# Substitutions in a minibinder against a cupin domain protein

The target was a Cupin type-2 domain-containing protein from Pseudomonadota.

Target sequence: MARTRVVRNGEGAVVAPWRVKSSGDLSDGRFDLMVGEVPYRSGPPLHRHEDQEDTFYVLEGVLTVQGDDEIFEAGPGDFVTFPPGVAHTFDNLEPGQPPVRVLNIMTPGGYDRAIAAFNELGAQMADLAKAQAVGKRFKVEIVGPPIHEKLG

Starting minibinder sequence: MKKKYSLSEKELDQAFAQIFMKSAAYLIELDKAPKKDKKKRKELMGKIVKKFRESGLSDELALELIEYAKEKGPKDKDKEVFDTLKELLKEE

Backbone model:
């Protein structure tokens, strides 16, 4: 029998760097939801998802985002979504700004497991074929550097 | 006797994966760069070293992560890359 689920502030599994509030495993693949912080110049590489929409809602601070060739800022309360196939990334580029707090939603879910799989590779990430196999399994492709490496 | 590592293997694996994920574009370029193009390869490895430093780790811990990856990482990977990364970290 399905029941109401509550995950309190500060609770949820840590799949670094994210705190998972709802895994796709719990929603029958409908979505996953994670909360995280983006320290200064800590954003990920430019990437794309083959069949997931990647959504960000900014909770605190100003997030710099890239979708395809467009770079712009999103502040608290702003909503950014990247449809499947769009190359995208995000970063904290404001000097002196505390970590930006964001909520991430993936539809359909399963990206929390992709992050876990990359973390589990650990030192084997240096074997690019193994890292690429994880990306292929989860239909995510790295296509460029982080924003902070392009803008300095 | 010197401890092998100051962090657990799980902690080292997680830290390494996060730093390498942020360096993925440079790692892809390094894998494609001809071995004879020493200038380009050193430039890319320098960018990877910068990511280790930007992680907030002490130089000692960053060296520990690289040594851990050399030991526990892919056995057929060119170990010269790890040795070069360690040398570049010490120079800066």
């Amino acid at each position: 029998m399905a029941r109401t689920r509550v995950v309190r502030n500060g609770e949820g599994a840590v799949v670094a760097p994210w705190r998972v509030k709802s895994s796709g495993d719990l929603s029958d693949g409908r979505f996953d939801l994670m909360v995280g912080e983006v320290p200064y110049r800590s954003g990920p590489p430019l990437h794309r998802h083959e069949d997931q929409e990647d959504t960000f809602y900014v909770l605190e601070g100003v997030l710099t985002v890239q979708g395809d060739d467009e770079i712009f800022e999103a502040g608290p309360g702003d909503f950014v979504t990247f449809p499947p196939g769009v190359a995208h990334t995000f970063d904290n580029l404001e000097p002196g700004q505390p970590p930006v707090r964001v909520l991430n939603i993936m539809t359909p879910g399963g990206y929390d497991r992709a992050i876990a799989a990359f973390n589990e590779l650990g030192a084997q990430m240096a074997d690019l074929a193994k890292a690429q196999a994880v990306g292929k399994r989860f239909k995510v492709e790295i296509v460029g550097p982080p924003i902070h490496e392009k803008l300095g | 006797m010197k401890k092998k590592y100051s962090l657990s293997e799980k902690e080292l694996d997680q830290a390494f994966a996060q730093i390498f994920m942020k360096s993925a574009a440079y790692l892809i370029e390094l894998d494609k760069a001809p071995k004879k193009d020493k200038k380009k390869r050193k430039e890319l490895m320098g960018k990877i070293v910068k990511k280790f430093r930007e992680s907030g780790l002490s130089d000692e811990l960053a060296l520990e992560l690289i040594e851990y990856a050399k030991e526990k990482g892919p056995k057929d990977k060119d170990k010269e890359v790890f040795d070069t990364l360690k040398e570049l970290l010490k120079e800066e």

All structures and binding effects described here were predicted by computation, and none was measured.

## Trial 1: Pro74 to Asn

Pro74, in a binder loop, lay against the target's Gln124, Ala126 and Asp127. Changing it to Asn left predicted binding about the same, so the starting design remained the incumbent, the best design so far. Asn74 made no lasting target contact, which suggests that the proline's contacts contributed little.

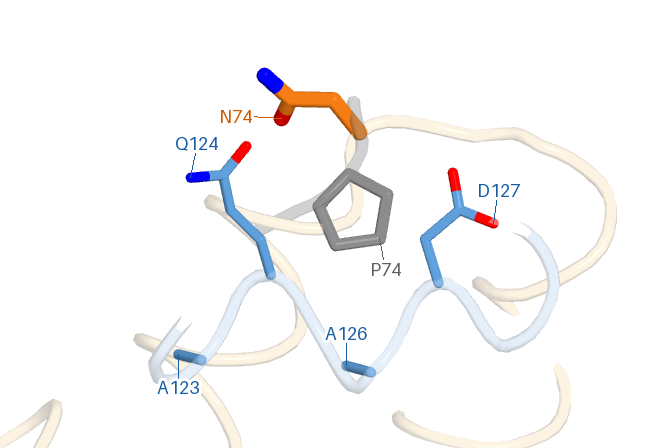
Binder Pro74 (gray) to Asn (orange), with target Ala123, Gln124, Ala126 and Asp127 (blue). These views use one predicted model apiece and draw its polar contacts as dashes; the text goes by what most predictions agree on, which may be fewer bonds.

## Trial 2: Lys51 to Leu and Lys72 to Arg

Lys51, in binder helix 2, formed a hydrogen bond with target His148 and a salt bridge with target Glu149. Lys72, in helix 3, hydrogen-bonded through its backbone to target Gln124. With Leu51 and Arg72, the design was a better predicted binder and became the incumbent.

Leu51 rested against target Pro146, His148 and Glu149, while Arg72 kept the backbone bond. The proline and histidine rings may suit a nonpolar neighbor better than a charged one, though neither substitution was tested alone.

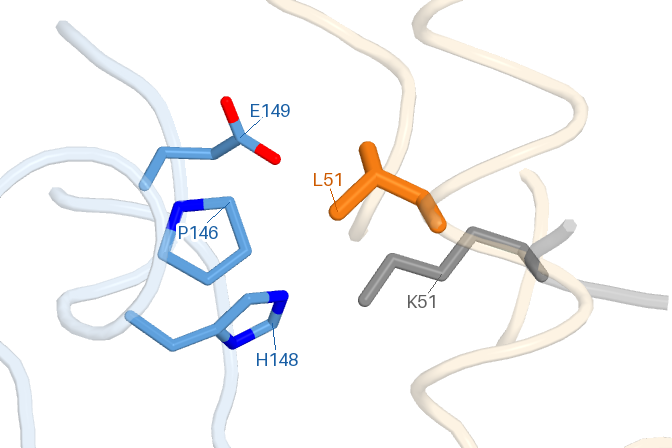
Binder Lys51 to Leu, with target Pro146, His148 and Glu149.

## Trial 3: Ala17 to Lys

Ala17, in binder helix 1, only grazed target Phe118, Asn119, Gly122 and Met125. Replacing it with Lys made predicted binding far weaker, and the alanine stayed. The variant could not be placed reliably on the target. Alanine's light contact may have reflected a tight space with no room for a long, charged side chain.

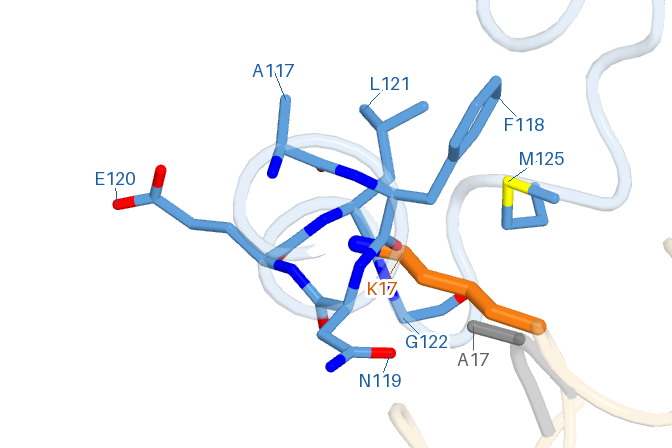
Binder Ala17 to Lys, overlaid on the incumbent's pose, with target Phe118, Asn119, Gly122 and Met125.

## Trial 4: Ala25 to Gly and Arg72 to Lys

Ala25, in binder helix 1, sat against target Gly144 and Pro145, and Arg72 made the backbone bond to target Gln124. Changing the first to Gly and returning the second to Lys gave a far poorer predicted binder, so neither was kept.

No dependable model of the complex emerged. Glycine removes a packing methyl group and tends to loosen helices, a plausible cause, although the reversal at position 72 may have contributed.

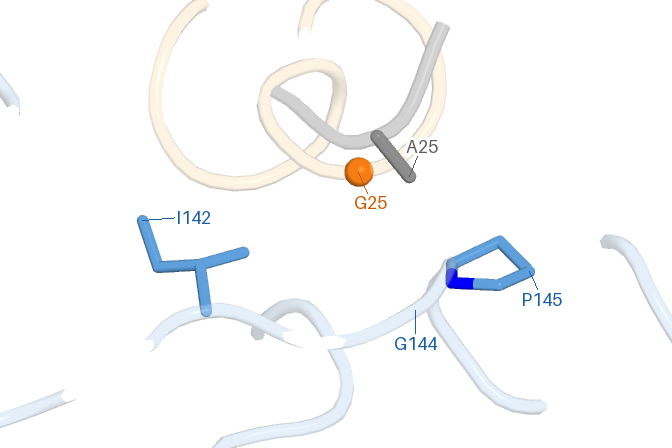
Binder Ala25 to Gly, with target Ile142, Gly144 and Pro145.

## Trial 5: Ser55 to Arg

Ser55, in binder helix 2, had only marginal contact with target Arg41. With Arg in its place, predicted binding was far weaker, and the incumbent stood. The bound arrangement was uncertain, but a bulky positive side chain beside the target's arginine could have caused both crowding and repulsion.

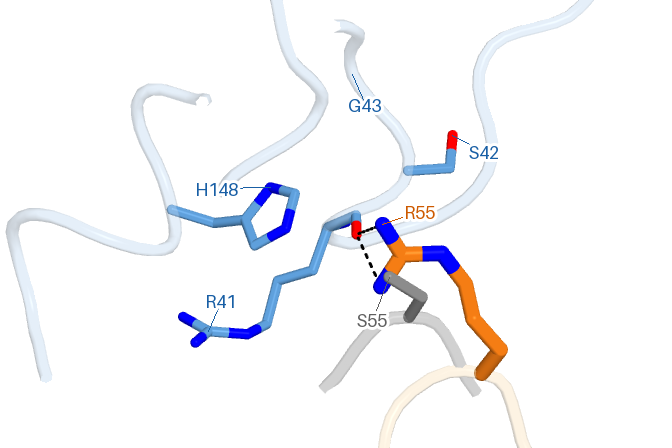
Binder Ser55 to Arg, with target Arg41, Ser42, Gly43 and His148.

## Trial 6: Ala17 to Glu

Binder Ala17, lightly touching target Phe118, Asn119, Gly122 and Met125, was next changed to Glu. This was a far poorer predicted binder and was set aside, with no trustworthy placement on the target. Since opposite charges had fared alike, the likely problem was size, or the cost of burying any charge there.

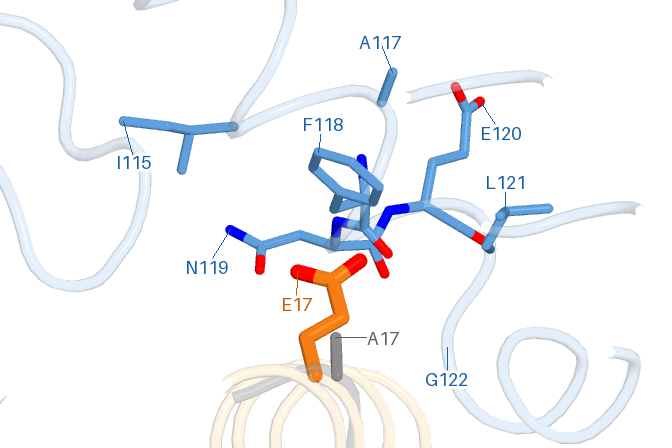
Binder Ala17 to Glu, overlaid on the incumbent's pose, with target Phe118, Asn119 and Gly122.

## Trial 7: Phe16 to Tyr and Glu54 to Asp

Phe16, in binder helix 1, covered target Gly122, Ala123, Met125 and Ala126. Glu54, in helix 2, formed a salt bridge with target Arg41 and a hydrogen bond with target His148, near the like-charged Glu149. Substituting Tyr and Asp weakened predicted binding, and both were dropped.

Tyr16 no longer packed against Gly122, and Asp54 kept the salt bridge but lost the bond to His148. The added hydroxyl may have suited a largely nonpolar patch poorly, or Asp may have been too short.

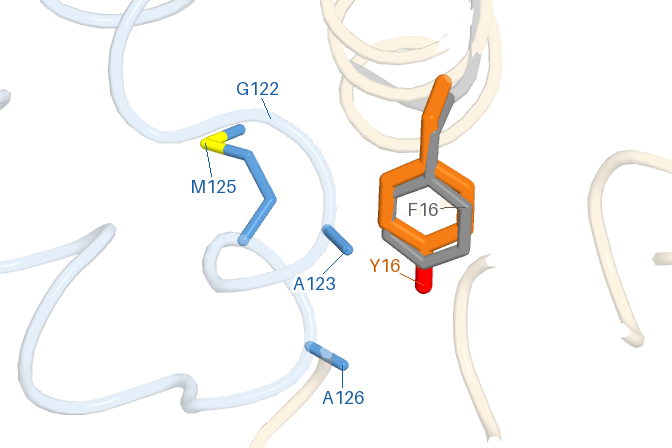
Binder Phe16 to Tyr, with target Gly122, Ala123, Met125 and Ala126.

## Trial 8: Gln18 to Arg and Phe82 to Tyr

Gln18, in binder helix 1, brushed target Ala16, Pro17 and Asn119, while Phe82, in helix 4, leaned on target Ala126. The variant with Arg18 and Tyr82 was a poorer predicted binder and was not adopted.

Arg18 settled against target Pro17, Tyr82 hardly reached Ala126, and binder Lys22 lost its hydrogen bond to the backbone of target Ser42. The larger arginine may have shifted helix 1, but the two effects could not be separated.

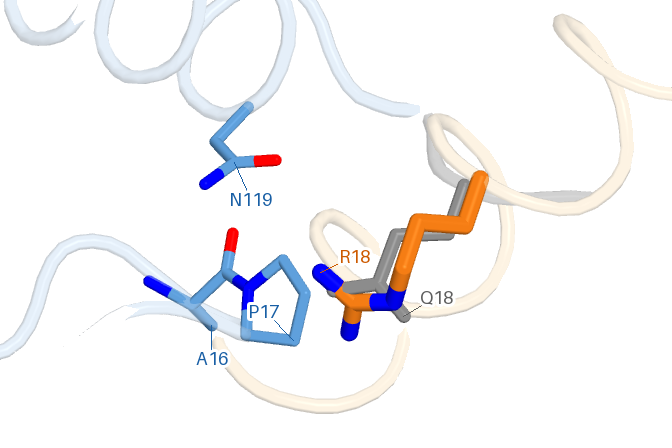
Binder Gln18 to Arg, with target Ala16, Pro17 and Asn119.

## Trial 9: Lys22 to Asn and Leu51 to Ala

Lys22, in binder helix 1, touched target Ser42 and hydrogen-bonded to its backbone. Binder Leu51 contacted target Pro146, His148 and Glu149. Shortening them to Asn and Ala made predicted binding far weaker, so the incumbent remained. The complex was too uncertain to show new contacts, but one or both side chains probably fell short of their former partners.

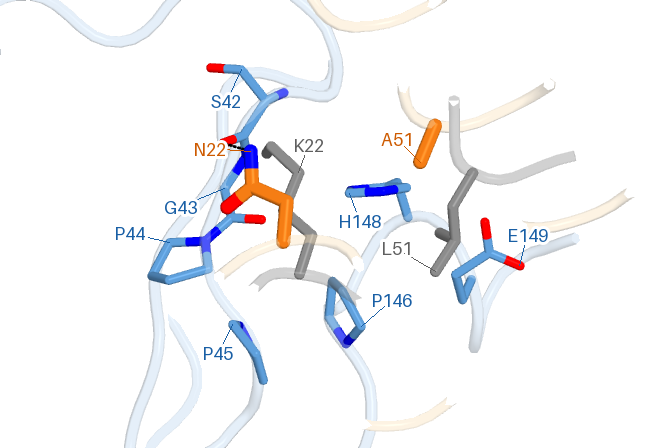
Binder Lys22 to Asn and Leu51 to Ala, with target Ser42, Pro146, His148 and Glu149.

## Trial 10: Pro74 to Ala and Phe82 to Tyr

Binder Pro74 still lay against target Gln124, Ala126 and Asp127, and binder Phe82 against the same Ala126. Changing them to Ala and Tyr produced a better predicted binder, the new incumbent.

Ala74 only skimmed Ala126, Tyr82 packed against it, and binder Lys75 gained contact with target Asp127. Removing the rigid proline may have let the loop settle differently. Neither substitution can take sole credit, since Asn74 had made little difference and Tyr82 had been part of a losing pair.

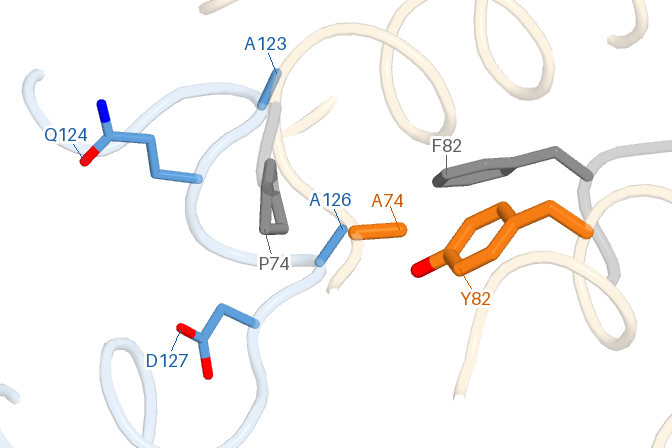
Binder Pro74 to Ala and Phe82 to Tyr, with target Ala123, Gln124, Ala126 and Asp127.

## Trial 11: Ala17 to Lys

In the new incumbent, Ala17 remained in glancing contact with target Phe118, Asn119, Gly122 and Met125, and Lys was tried again. Predicted binding was far weaker, and Ala17 was retained. Once more no reliable complex formed in the model, suggesting that the changes elsewhere had not made room at this position.

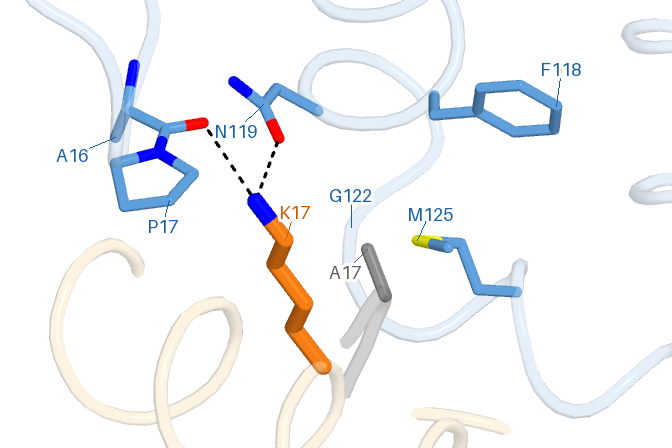
Binder Ala17 to Lys, with target Phe118, Asn119, Gly122 and Met125.

## Trial 12: Leu63 to Lys

Leu63, in binder helix 3, had no consistent contact with the target. Its replacement by Lys gave a far poorer predicted binder, which was discarded.

Lys63 did not engage the target either, yet contacts along helix 1 changed: binder Asp13 lost its hydrogen bond to the backbone of target Ala123, and binder Phe16 lost target Met125. Direct contacts do not explain the result. The leucine may have supported the fold that positions helix 1.

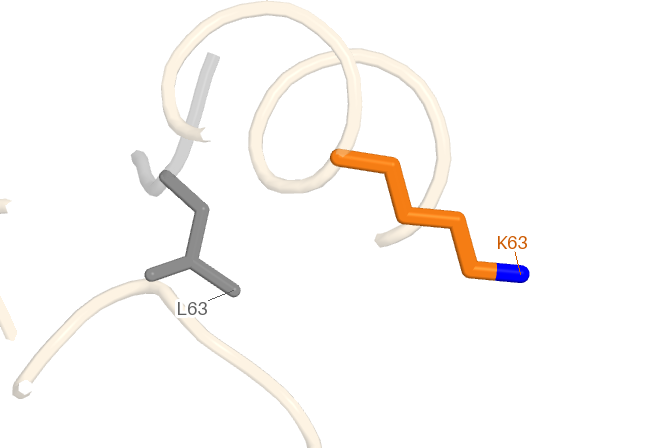
Binder Leu63 to Lys, with the incumbent overlaid on the variant's pose and no target residue near enough to draw.

## Trial 13: Leu27 to Met

Leu27, in binder helix 1, just reached target Leu128. With Met there, predicted binding was stronger, and this variant became the incumbent.

Met27 touched Leu128 just as lightly, but binder Phe20 switched from target Ala131 to Leu128. The flexible, unbranched methionine may have helped nearby nonpolar side chains fit together, since its own contact does not account for the gain.

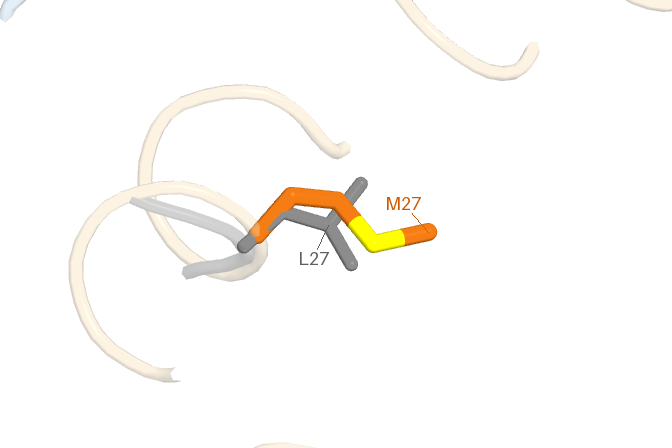
Binder Leu27 to Met, with no target residue near enough to draw.

## Trial 14: Phe20 to Met and Tyr26 to Trp

In binder helix 1, Phe20 pressed against target Met125 and Leu128, while Tyr26 lay on target Pro145 and Glu149 and hydrogen-bonded to the latter. The design with Met20 and Trp26 was a poorer predicted binder and was not carried forward.

Met20 kept only Met125. Trp26 added contact with target Pro146 but lost the hydrogen bond, and binder Leu51 lost its own contact with Pro146. The larger ring apparently did not make up for losing the tyrosine hydroxyl, the phenylalanine ring, or both.

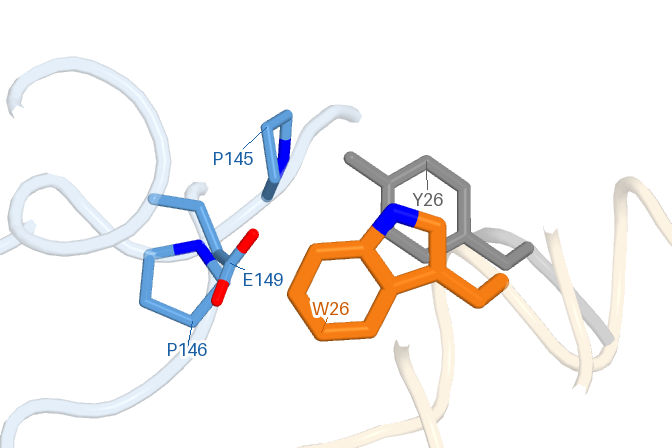
Binder Tyr26 to Trp, with target Pro145, Pro146 and Glu149.

## Trial 15: Ala74 to Leu

Ala74, in the binder loop, made faint contact with target Ala126. Changing it to Leu left predicted binding far weaker, so the alanine stayed.

Leu74 did pack against Ala126, but binder Lys50 lost a salt bridge with target Glu149. Given that Pro, Asn and Ala had all been tolerated here, leucine's greater bulk may have nudged the binder out of position.

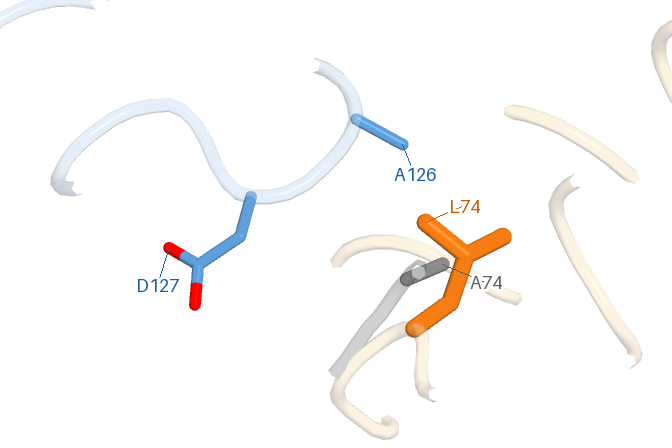
Binder Ala74 to Leu, with target Ala126 and Asp127.

## Trial 16: Ala25 to Leu and Lys50 to Gln

Binder Ala25 sat against target Gly144, and Lys50, in binder helix 2, formed the salt bridge with target Glu149. Substituting Leu and Gln yielded a far poorer predicted binder, and the incumbent held.

Leu25 contacted target Gly144 and Pro145, while Gln50 had no stable partner. Binder Tyr26 and Leu51 lost target Pro145 and Pro146, respectively. The leucine may have wedged the surfaces apart, the lost charge pair may have mattered, or both.

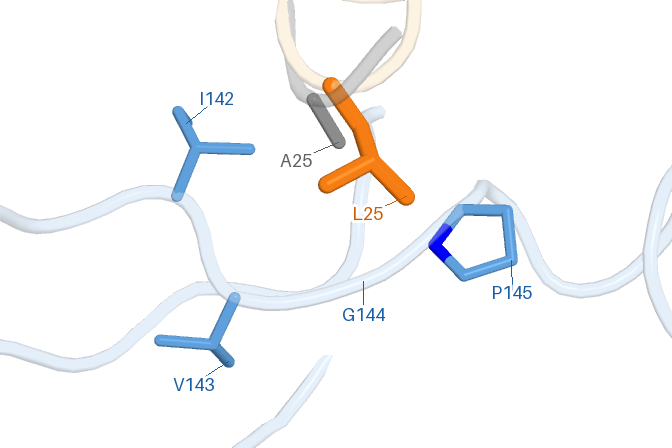
Binder Ala25 to Leu, with target Ile142, Val143, Gly144 and Pro145.

## The final design

The best design came from trial 13 and was a far better predicted binder than the start, with a confidently modelled interface. It carried Leu27 to Met, Lys51 to Leu, Lys72 to Arg, Pro74 to Ala and Phe82 to Tyr.

Final sequence: MKKKYSLSEKELDQAFAQIFMKSAAYMIELDKAPKKDKKKRKELMGKIVKLFRESGLSDELALELIEYAKERGAKDKDKEVYDTLKELLKEE

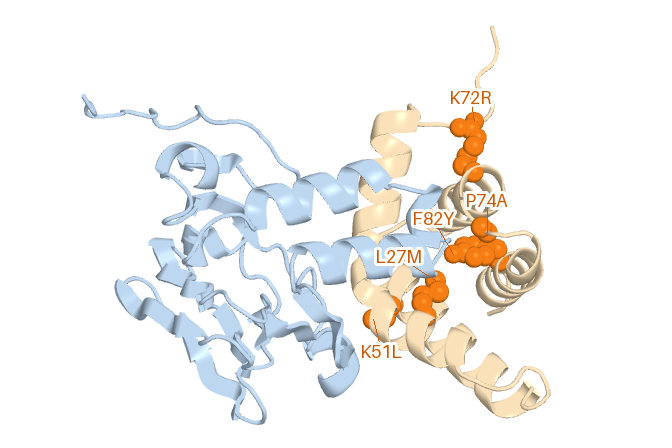
The final complex, with the target in pale blue, the binder in pale orange and the side chains that differ from the start as orange spheres.

## What this target wants from a binder

The predictions favored a largely nonpolar face on binder helix 1, with Phe16, Phe20, Met21, Ala24 and Ile28 covering target Phe118, Met125, Ala126, Leu128 and Ile142. Around it, binder Asp13, Gln18, Lys22 and Tyr26 hydrogen-bonded to target Ala123, Asn119, Ser42 and Glu149, respectively. Met was preferred to Leu at binder position 27, the only gain traced to a single substitution.

On helix 2, the favored design set positive Lys50 by target Glu149, nonpolar Leu51 on target Pro146, and Glu54 within hydrogen-bonding reach of target His148. Binder Arg72, Ala74, Lys75 and Tyr82 lined the target stretch from Gln124 to Asp127. Most of these preferences came from paired substitutions or modelled contacts alone, so they remain tentative.

The predictions favored alanine at binder positions 17 and 25. They disfavored long, charged side chains at 17, Arg at 55, Lys at 63 and Leu at 74, and, in paired substitutions, both Gly and Leu at 25. Little or no contact with the target did not make a position safe to change.